Engineer: The target is a C40 family peptidase from Nocardia: MKIGEIPAIVPARAELTPVRVEPIDLTIPPLPFALPQLPGVQPAAPASVPEQTRGEAAIAAARSKLGATYVPGATGPHSFDCSGLVQWSYRHAGVDLPRTSHQQLAAGTPVSRNDLRPGDLVSFYGGGHSALYSGGGKVIHAATSGEGVVESDMATMPFAGARRY

The starting minibinder is: MFFERKIREFAKKLGPEIYHMTFHEFLSKAYEEFLEKGLLKNPEEFEEFMEAAYEVWKEFKEEARRRRRR

Folding the sequences together gives this model.
Amino acid sequence: MKIGEIPAIVPARAELTPVRVEPIDLTIPPLPFALPQLPGVQPAAPASVPEQTRGEAAIAAARSKLGATYVPGATGPHSFDCSGLVQWSYRHAGVDLPRTSHQQLAAGTPVSRNDLRPGDLVSFYGGGHSALYSGGGKVIHAATSGEGVVESDMATMPFAGARRY
Amino acid sequence: MFFERKIREFAKKLGPEIYHMTFHEFLSKAYEEFLEKGLLKNPEEFEEFMEAAYEVWKEFKEEARRRRRR
């Protein structure tokens, strides 16, 4: 089976097929706008991008920042802390995640360690550290001021949980 | 800083072992010690703890380097 081909991953979840049902609002003219006029409401990114594509966009954004500096409180685009990198990365997928690592572990959809996909949030140290799964048992994260944004083996840190946004 | 002082005490108890530890090895040991002793009570404290651990680890690594030069 080719790794880049995912026929079996989507099949039984035909519930993803009716996602096009959200075109309820698309019965209006074929306009190139995402969501219509919802003043004061920030549309959730899920409405515009499939879940699998969101994670891929997020991990791609995080990977573009390998080597960036760690700074406590930073949220990009030049320096990050752990949860700031995650938040910044998902903003490129159109998703606004909570600011802190423990809030990031408390939201989204739970994912078991055996079902991780690139872009899933992986939490370590009891919820104190956030990272993005990059495949192959590795994560991309803003690790510490001495390391910055790096790709690390997730087995070197105590796993606390995972979430899919 | 509370974490930095306590982590330095822990680092001293490790003795020469710390000189060959990577930061992540040191961080994991300090994390386990602090959890066991109730010194790290919620996840919001982890970033401050981690930064303090990095500063202490770096301090001991520089001391080890200076000793080898002499």
């Amino acid at each position: 089976m080719k790794i880049g081909e995912i026929p079996a991953i989507v099949p039984a979840r035909a519930e993803l097929t009716p996602v096009r049902v959200e075109p309820i609002d698309l019965t209006i003219p074929p306009l190139p706008f995402a969501l219509p006029q919802l003043p004061g409401v920030q549309p959730a990114a899920p409405a515009s991008v499939p879940e699998q594509t969101r994670g891929e966009a997020a991990i791609a954004a995080a990977r573009s920042k390998l080597g960036a500096t760690y700074v406590p409180g930073a949220t990009g685009p030049h320096s990050f802390d752990c949860s700031g990198l995650v938040q910044w990365s998902y903003r490129h997928a159109g998703v606004d995640l909570p600011r802190t690592s423990h809030q990031q572990l408390a939201a989204g959809t739970p994912v078991s360690r055996n079902d991780l996909r690139p872009g899933d949030l992986v939490s370590f140290y009891g919820g104190g550290h956030s990272a993005l799964y990059s495949g192959g048992g590795k994560v991309i994260h803003a690790a510490t001021s001495g390391e910055g944004v790096v790709e690390s083996d997730m087995a070197t840190m105590p796993f606390a949980g995972a979430r899919r946004y | 800083m509370f974490f930095e002082r306590k982590i330095r005490e822990f680092a001293k108890k490790l003795g020469p072992e710390i000189y060959h530890m990577t930061f992540h090895e040191f961080l994991s040991k300090a994390y386990e010690e602090f959890l066991e002793k109730g010194l790290l009570k919620n996840p919001e404290e982890f970033e401050e703890f981690m930064e303090a651990a990095y500063e202490v680890w770096k301090e001991f690594k520089e001391e080890a380097r200076r000793r080898r030069r002499r």

Analyst: All structures and binding effects here are computed estimates that only experiments could confirm.

Engineer: In the binder, Pro43 rests against target His102 and Gly127, Met50 against Tyr70, Ala143 and Thr144, and Tyr54 against Gly146. Where does Pro43→Asn + Met50→Arg + Tyr54→Leu land relative to the start?

Analyst: Below it in the predictions, so the start remains the running best. The variant cannot be placed reliably on the target, and no single swap can be blamed.

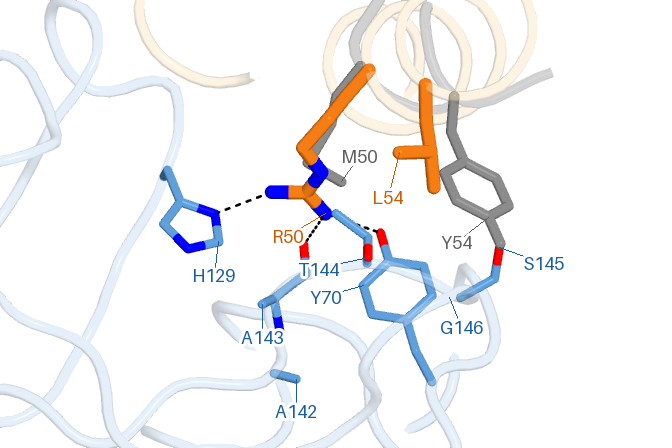
Met50→Arg + Tyr54→Leu near target Tyr70, Thr144 and Gly146, with old side chains gray, new ones orange and target residues blue. Dashes in these pictures mark polar contacts in a single prediction; the text counts only contacts that most of the models share.

Engineer: Might Met50→Gln alone, beside target Tyr70, Ala143 and Thr144, be expected to weaken binding?

Analyst: No; binding should be similar, and Met50 stays. Glutamine still touches Thr144 and hydrogen-bonds to Ala143's backbone, perhaps offsetting the lost packing.

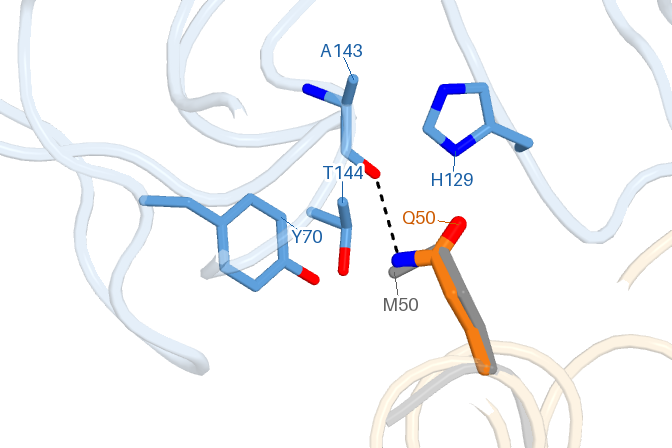
Met50→Gln near target Tyr70, Ala143 and Thr144.

Engineer: Binder His24 touches and hydrogen-bonds to target Glu147. Any binding penalty from His24→Arg?

Analyst: None; it's a large predicted bonus, and this becomes the running best. Arginine forms a salt bridge with Glu147, probably suiting that carboxylate better than a mostly neutral histidine does. Binder Glu47 and Met50 also gain contacts with target His129.

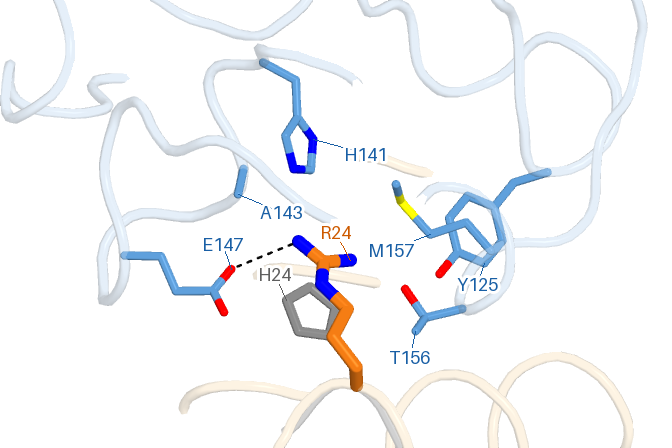
His24→Arg near target Tyr125 and Glu147.

Engineer: Binder Tyr54 lies against target Gly146. Where does Tyr54→Ser land relative to the running best?

Analyst: Far below it, as modelled. Serine only grazes target Ser145. Glycine leaves its backbone accessible to a broad ring, and serine is probably too small to cover it.

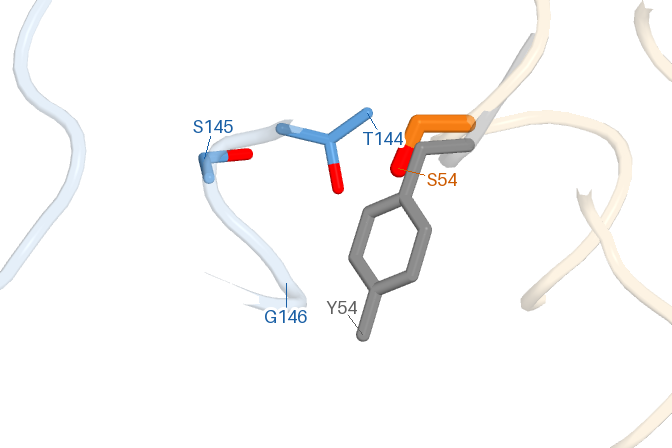
Tyr54→Ser near target Ser145 and Gly146.

Engineer: Binder Lys58 has no lasting target contact. Might the Lys58→Arg variant bind more poorly?

Analyst: No; similar binding is expected, so Lys58 stays. Arginine keeps the charge and doesn't engage the target either.

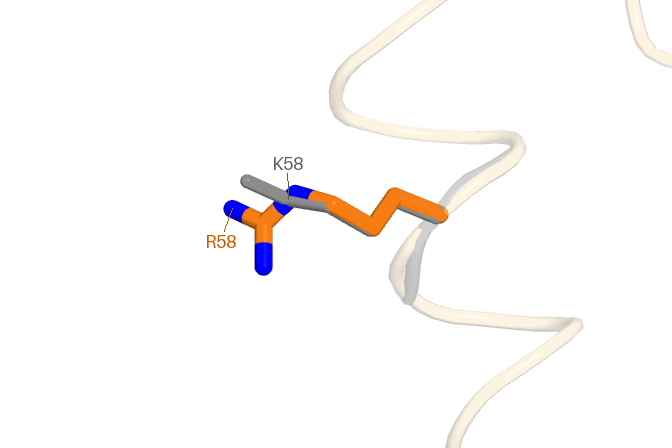
Lys58→Arg, with no target residue close enough to show.

Engineer: Binder Glu47 hydrogen-bonds to target Tyr70 and His129 and touches Cys82. Any binding penalty from Glu47→Met?

Analyst: Yes, a predicted penalty. Methionine settles against target Pro72 and Asp81 instead, and that packing apparently cannot replace the carboxylate's hydrogen bonds.

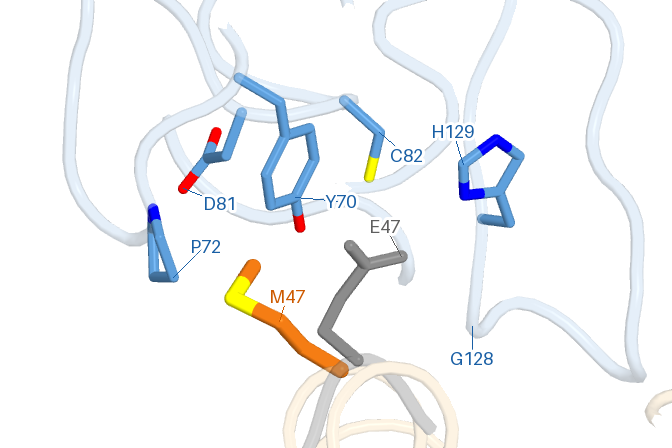
Glu47→Met near target Tyr70, Pro72, Asp81 and His129.

Engineer: Binder Arg24 pairs with target Glu147. Where does Arg24→Met land?

Analyst: Far below the running best, by prediction. Methionine touches target Met157 but has no charge to offer Glu147, which suggests that a long side chain isn't enough here.

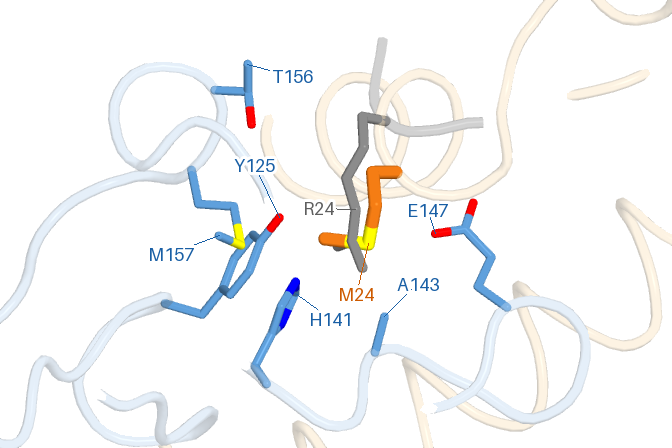
Arg24→Met near target Glu147 and Met157.

Engineer: This step is Glu47→Met + Glu48→Arg + Arg68→Phe. Of these, only Glu47 engages the target, at Tyr70, Cys82 and His129. Might binding be poorer?

Analyst: Yes, poorer binding is expected. Met47 again trades hydrogen bonds for packing against target Pro72 and Asp81, while the other new residues find no regular partner. The result resembles Glu47→Met alone, which may account for it.

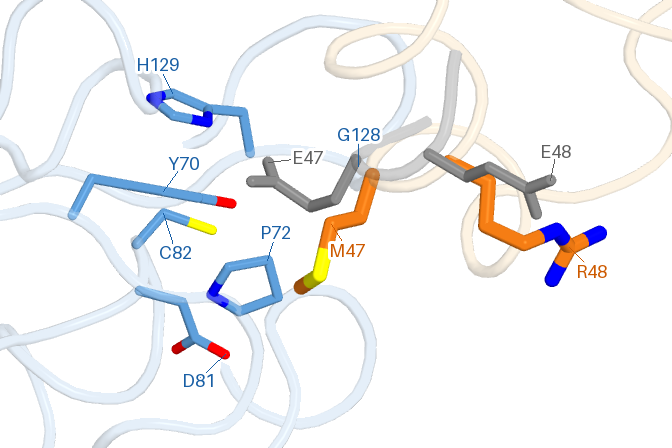
Glu47→Met + Glu48→Arg, shown with target Tyr70, Pro72 and Asp81.

Engineer: Binder Tyr31 contacts target Tyr125 and Pro158, hydrogen-bonding to Tyr125's backbone. Glu44 brushes target His102, and Glu51 lies against target Tyr70 while hydrogen-bonding to Thr144 and Ser145. Any penalty from Tyr31→Phe + Glu44→Asp + Glu51→Asp?

Analyst: Yes, a large computed penalty. Phe31 keeps the packing but lacks the hydroxyl for the backbone bond, and the shorter Asp51 loses its hydrogen bonds. Those losses probably outweigh Asp44's new bond to His102, though their shares can't be separated.

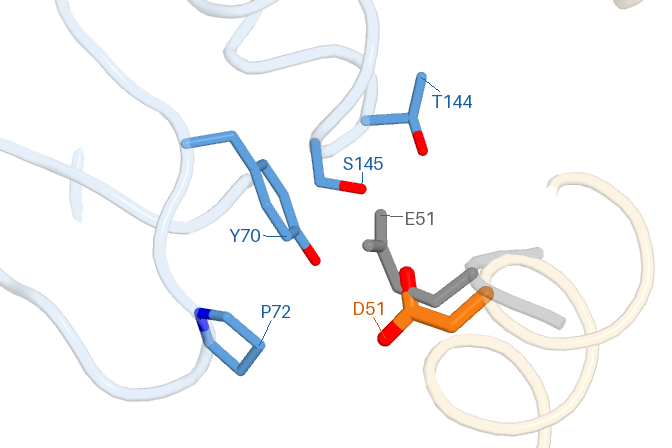
Glu51→Asp near target Tyr70, Thr144 and Ser145.

Engineer: Where does Glu51→Lys land, given that glutamate's contacts with target Tyr70, Thr144 and Ser145?

Analyst: Far below the running best in predicted binding. Lysine makes no lasting contact, and binder Glu47 loses its hydrogen bonds too. This target loop seems to need an acceptor with glutamate's reach, whereas lysine's side chain only donates hydrogen bonds.

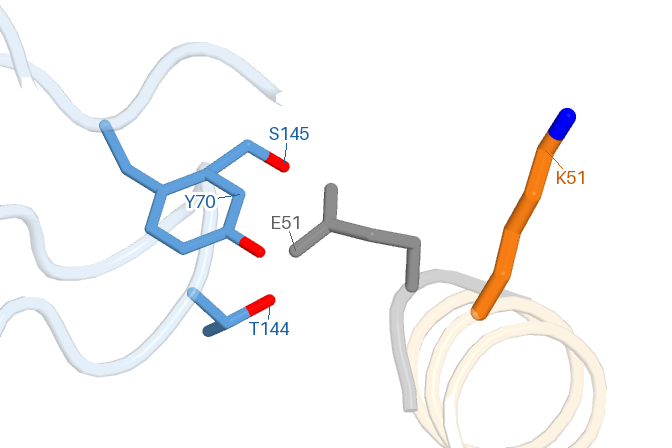
Glu51→Lys near target Tyr70, Thr144 and Ser145.

Engineer: Might Arg24→Trp, at the salt bridge to target Glu147, be expected to weaken binding?

Analyst: Yes, much poorer binding is expected. No dependable bound arrangement emerges, so the new contacts are unknown. Lost charge and a bulky, rigid ring are plausible causes.

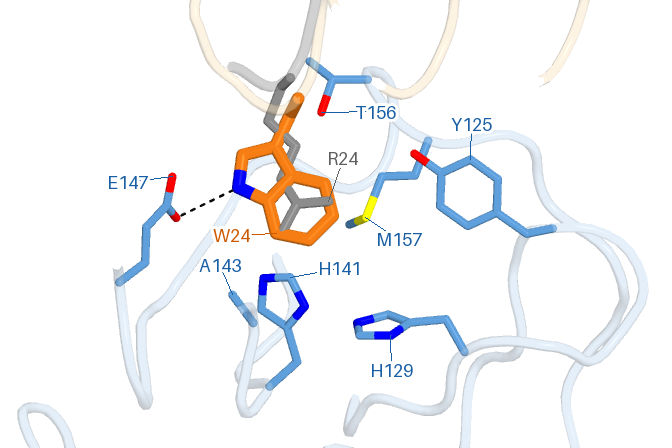
Arg24→Trp near target Tyr125, His141 and Glu147.

Engineer: Binder His20, Ser28 and Lys29 have no consistent target contacts. Any penalty from His20→Gly + Ser28→Asn + Lys29→Leu?

Analyst: None; it's a large predicted bonus, and all three join Arg24 in the running best. Asn28 hydrogen-bonds to target Tyr125 and Thr156's backbone, while Arg24 gains a bond to Tyr125 and contact with Thr156. Gly20 and Leu29 stay off the interface. Asparagine's amide may reach partners that serine couldn't, but this step doesn't isolate it.

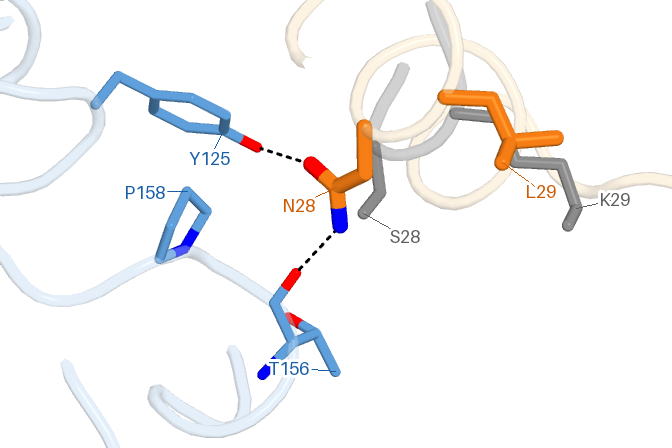
Ser28→Asn + Lys29→Leu, shown with target Tyr125, Thr156 and Pro158.

Engineer: Binder Phe23 meets target Thr144, Pro43 meets His102 and Gly127, and Phe46 meets Tyr125, Gly128 and His129. Where does Phe23→Tyr + Pro43→Leu + Phe46→Gly land?

Analyst: Far below the running best, as computed. Tyr23 keeps its contact, and Leu43 touches target Gly126 while its backbone bonds to His102. Gly46 only skims Gly128, and binder Arg24 and Tyr31 lose their bonds to Tyr125. Removing Phe46's ring may leave a gap and loosen the helix, though the other swaps could contribute.

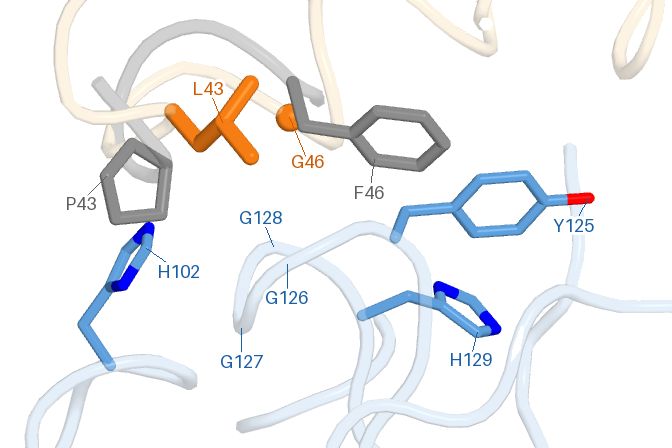
Pro43→Leu + Phe46→Gly near target His102, Tyr125 and Gly128.

Engineer: Binder Asn28 bonds to target Tyr125 and Thr156, and Tyr31 engages target Tyr125 and Pro158. Might the Asn28→Tyr + Tyr31→Ala + Tyr54→Lys variant, which also changes the residue over target Gly146, bind more poorly?

Analyst: Yes, far poorer binding is expected. Its placement is too uncertain to read contacts from. Losing an amide and two contacting rings together could explain the drop.

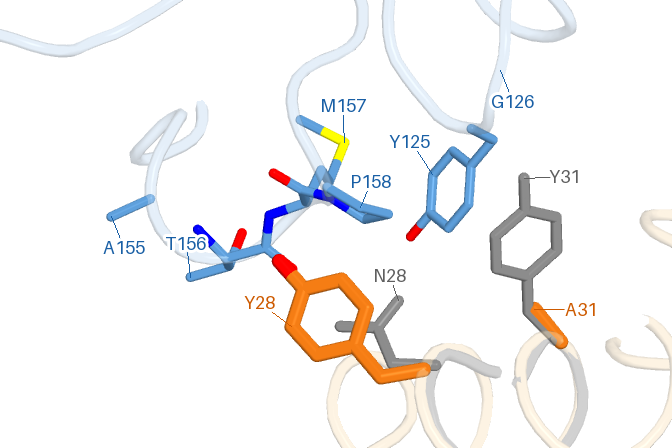
Asn28→Tyr + Tyr31→Ala, overlaid on the earlier design's pose near target Tyr125, Thr156 and Pro158.

Engineer: Binder Glu36 has no regular partner on the target. Any penalty from Glu36→Leu?

Analyst: None predicted, and no bonus either, so Glu36 stays. Leucine finds no partner. Binder Glu44 gains a hydrogen bond to target His102, without evident benefit.

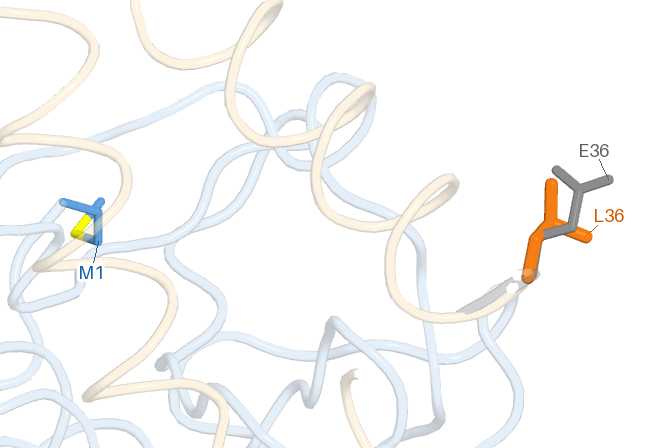
Glu36→Leu, shown with target Met1.

Engineer: Where does Glu36→Ile land, at that same uninvolved position?

Analyst: On par in the predictions, so it isn't kept. Isoleucine also makes no lasting contact, suggesting this side chain matters little to the interface.

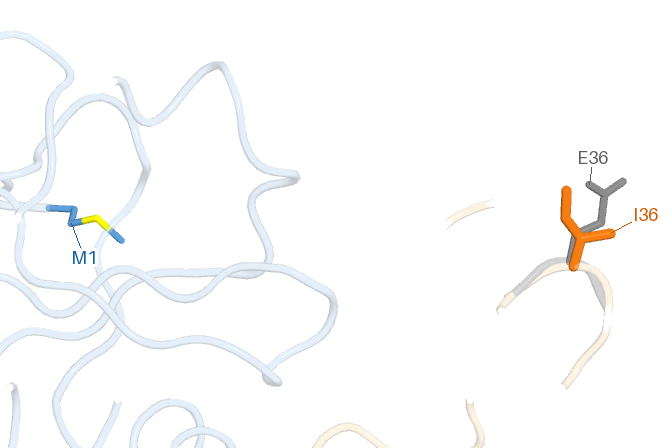
Glu36→Ile, shown with target Met1.

Engineer: Binder Glu32 also lacks a stable target contact. Might Glu32→Gln weaken binding?

Analyst: No; similar binding is expected, and Glu32 stays. Glutamine doesn't engage the target either, so the charge seems dispensable.

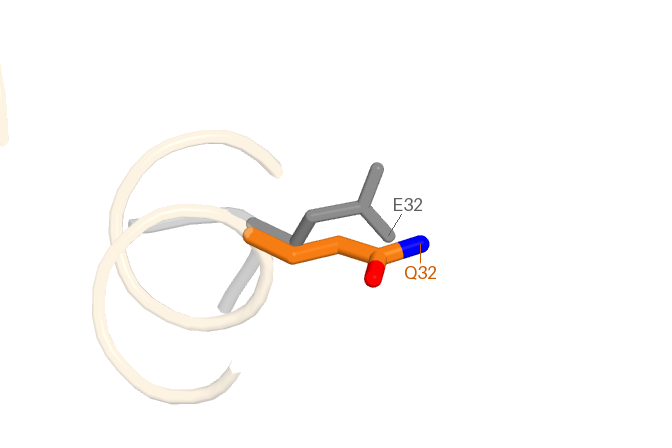
Glu32→Gln, with no target residue near enough to draw.

Engineer: Binder Arg24 now pairs with target Glu147, bonds to Tyr125 and touches Thr156 and Met157. Any penalty from Arg24→Ala?

Analyst: Yes, a modelled penalty. Alanine loses all those contacts, and binder Glu51 loses its bond to target Thr144. As with the other residues tried here, the likely shortfall is arginine's combination of charge and reach.

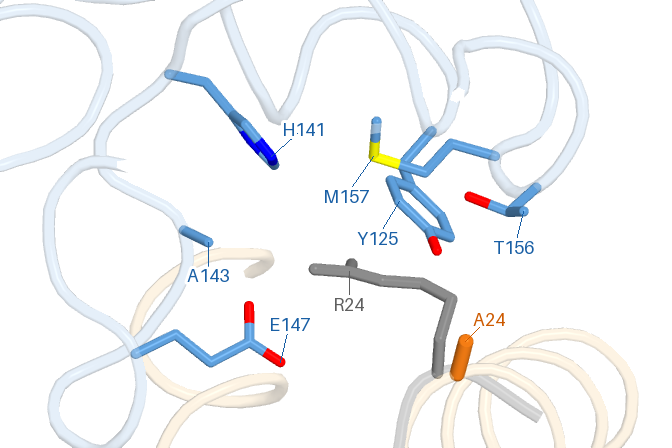
Arg24→Ala near target Tyr125, Glu147, Thr156 and Met157.

Engineer: Binder Tyr31 and Phe46 both lean on target Tyr125, while Glu47 now bonds to target Tyr70 close to the like-charged Asp81. Where does Tyr31→Ile + Phe46→Met + Glu47→Leu land?

Analyst: Far below the running best, by prediction, with no trustworthy bound structure to explain why. Any relief of charge repulsion is presumably outweighed by losing two rings and the side-chain hydrogen bonds.

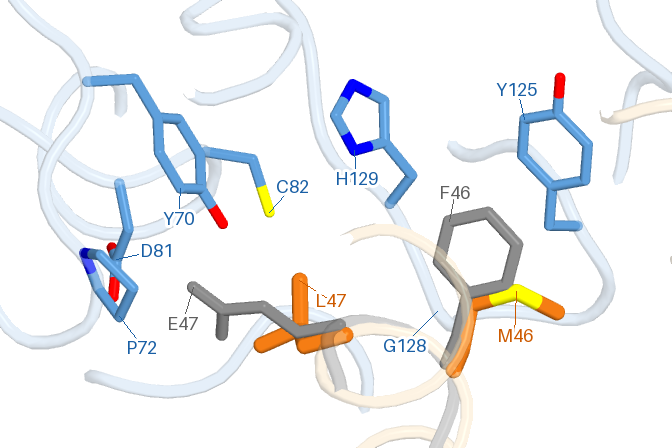
Phe46→Met + Glu47→Leu, overlaid on the earlier design's pose near target Tyr70, Asp81 and Tyr125.

Engineer: Which design is best overall?

Analyst: The one carrying His20→Gly + His24→Arg + Ser28→Asn + Lys29→Leu. It is predicted to bind far better than the start, with a confidently modelled interface. Its sequence is: MFFERKIREFAKKLGPEIYGMTFREFLNLAYEEFLEKGLLKNPEEFEEFMEAAYEVWKEFKEEARRRRRR

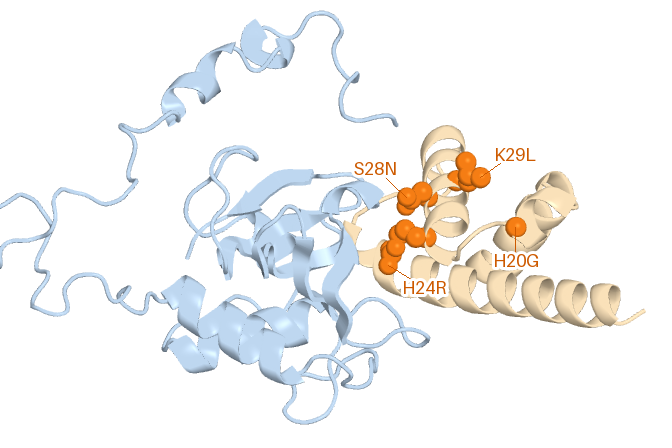
The final complex, with the target pale blue, the binder pale orange and side chains that differ from the start as orange spheres.

Engineer: What does this target want from a binder?

Analyst: The predictions favor two helices combining aromatic packing with well-placed polar groups. On the binder's third helix, they favor Arg24 to pair with target Glu147, Asn28 to bridge target Tyr125 and Thr156, and Tyr31 to offer Tyr125 both a ring and a hydroxyl. Phe23 and Leu27 add hydrophobic contact with target Thr144 and Tyr125 respectively.

On the fourth helix, they favor Glu47 bonding to target Tyr70, Glu51 bonding to target Thr144 and Ser145, and the rings of Phe46 and Tyr54 covering target Gly128 and Gly146. Pro43 sits against target His102, and position 50 accepts methionine or glutamine. The swaps at binder positions 23, 28, 31, 43 and 46 come only in combinations, so those preferences are less certain.

The predictions argue against removing the charge at 24, shrinking the contacting rings, making 47 hydrophobic, or reversing the charge at 51, and probably against shortening that glutamate too. The swaps at 32, 36 and 58, outside the interface, make little predicted difference.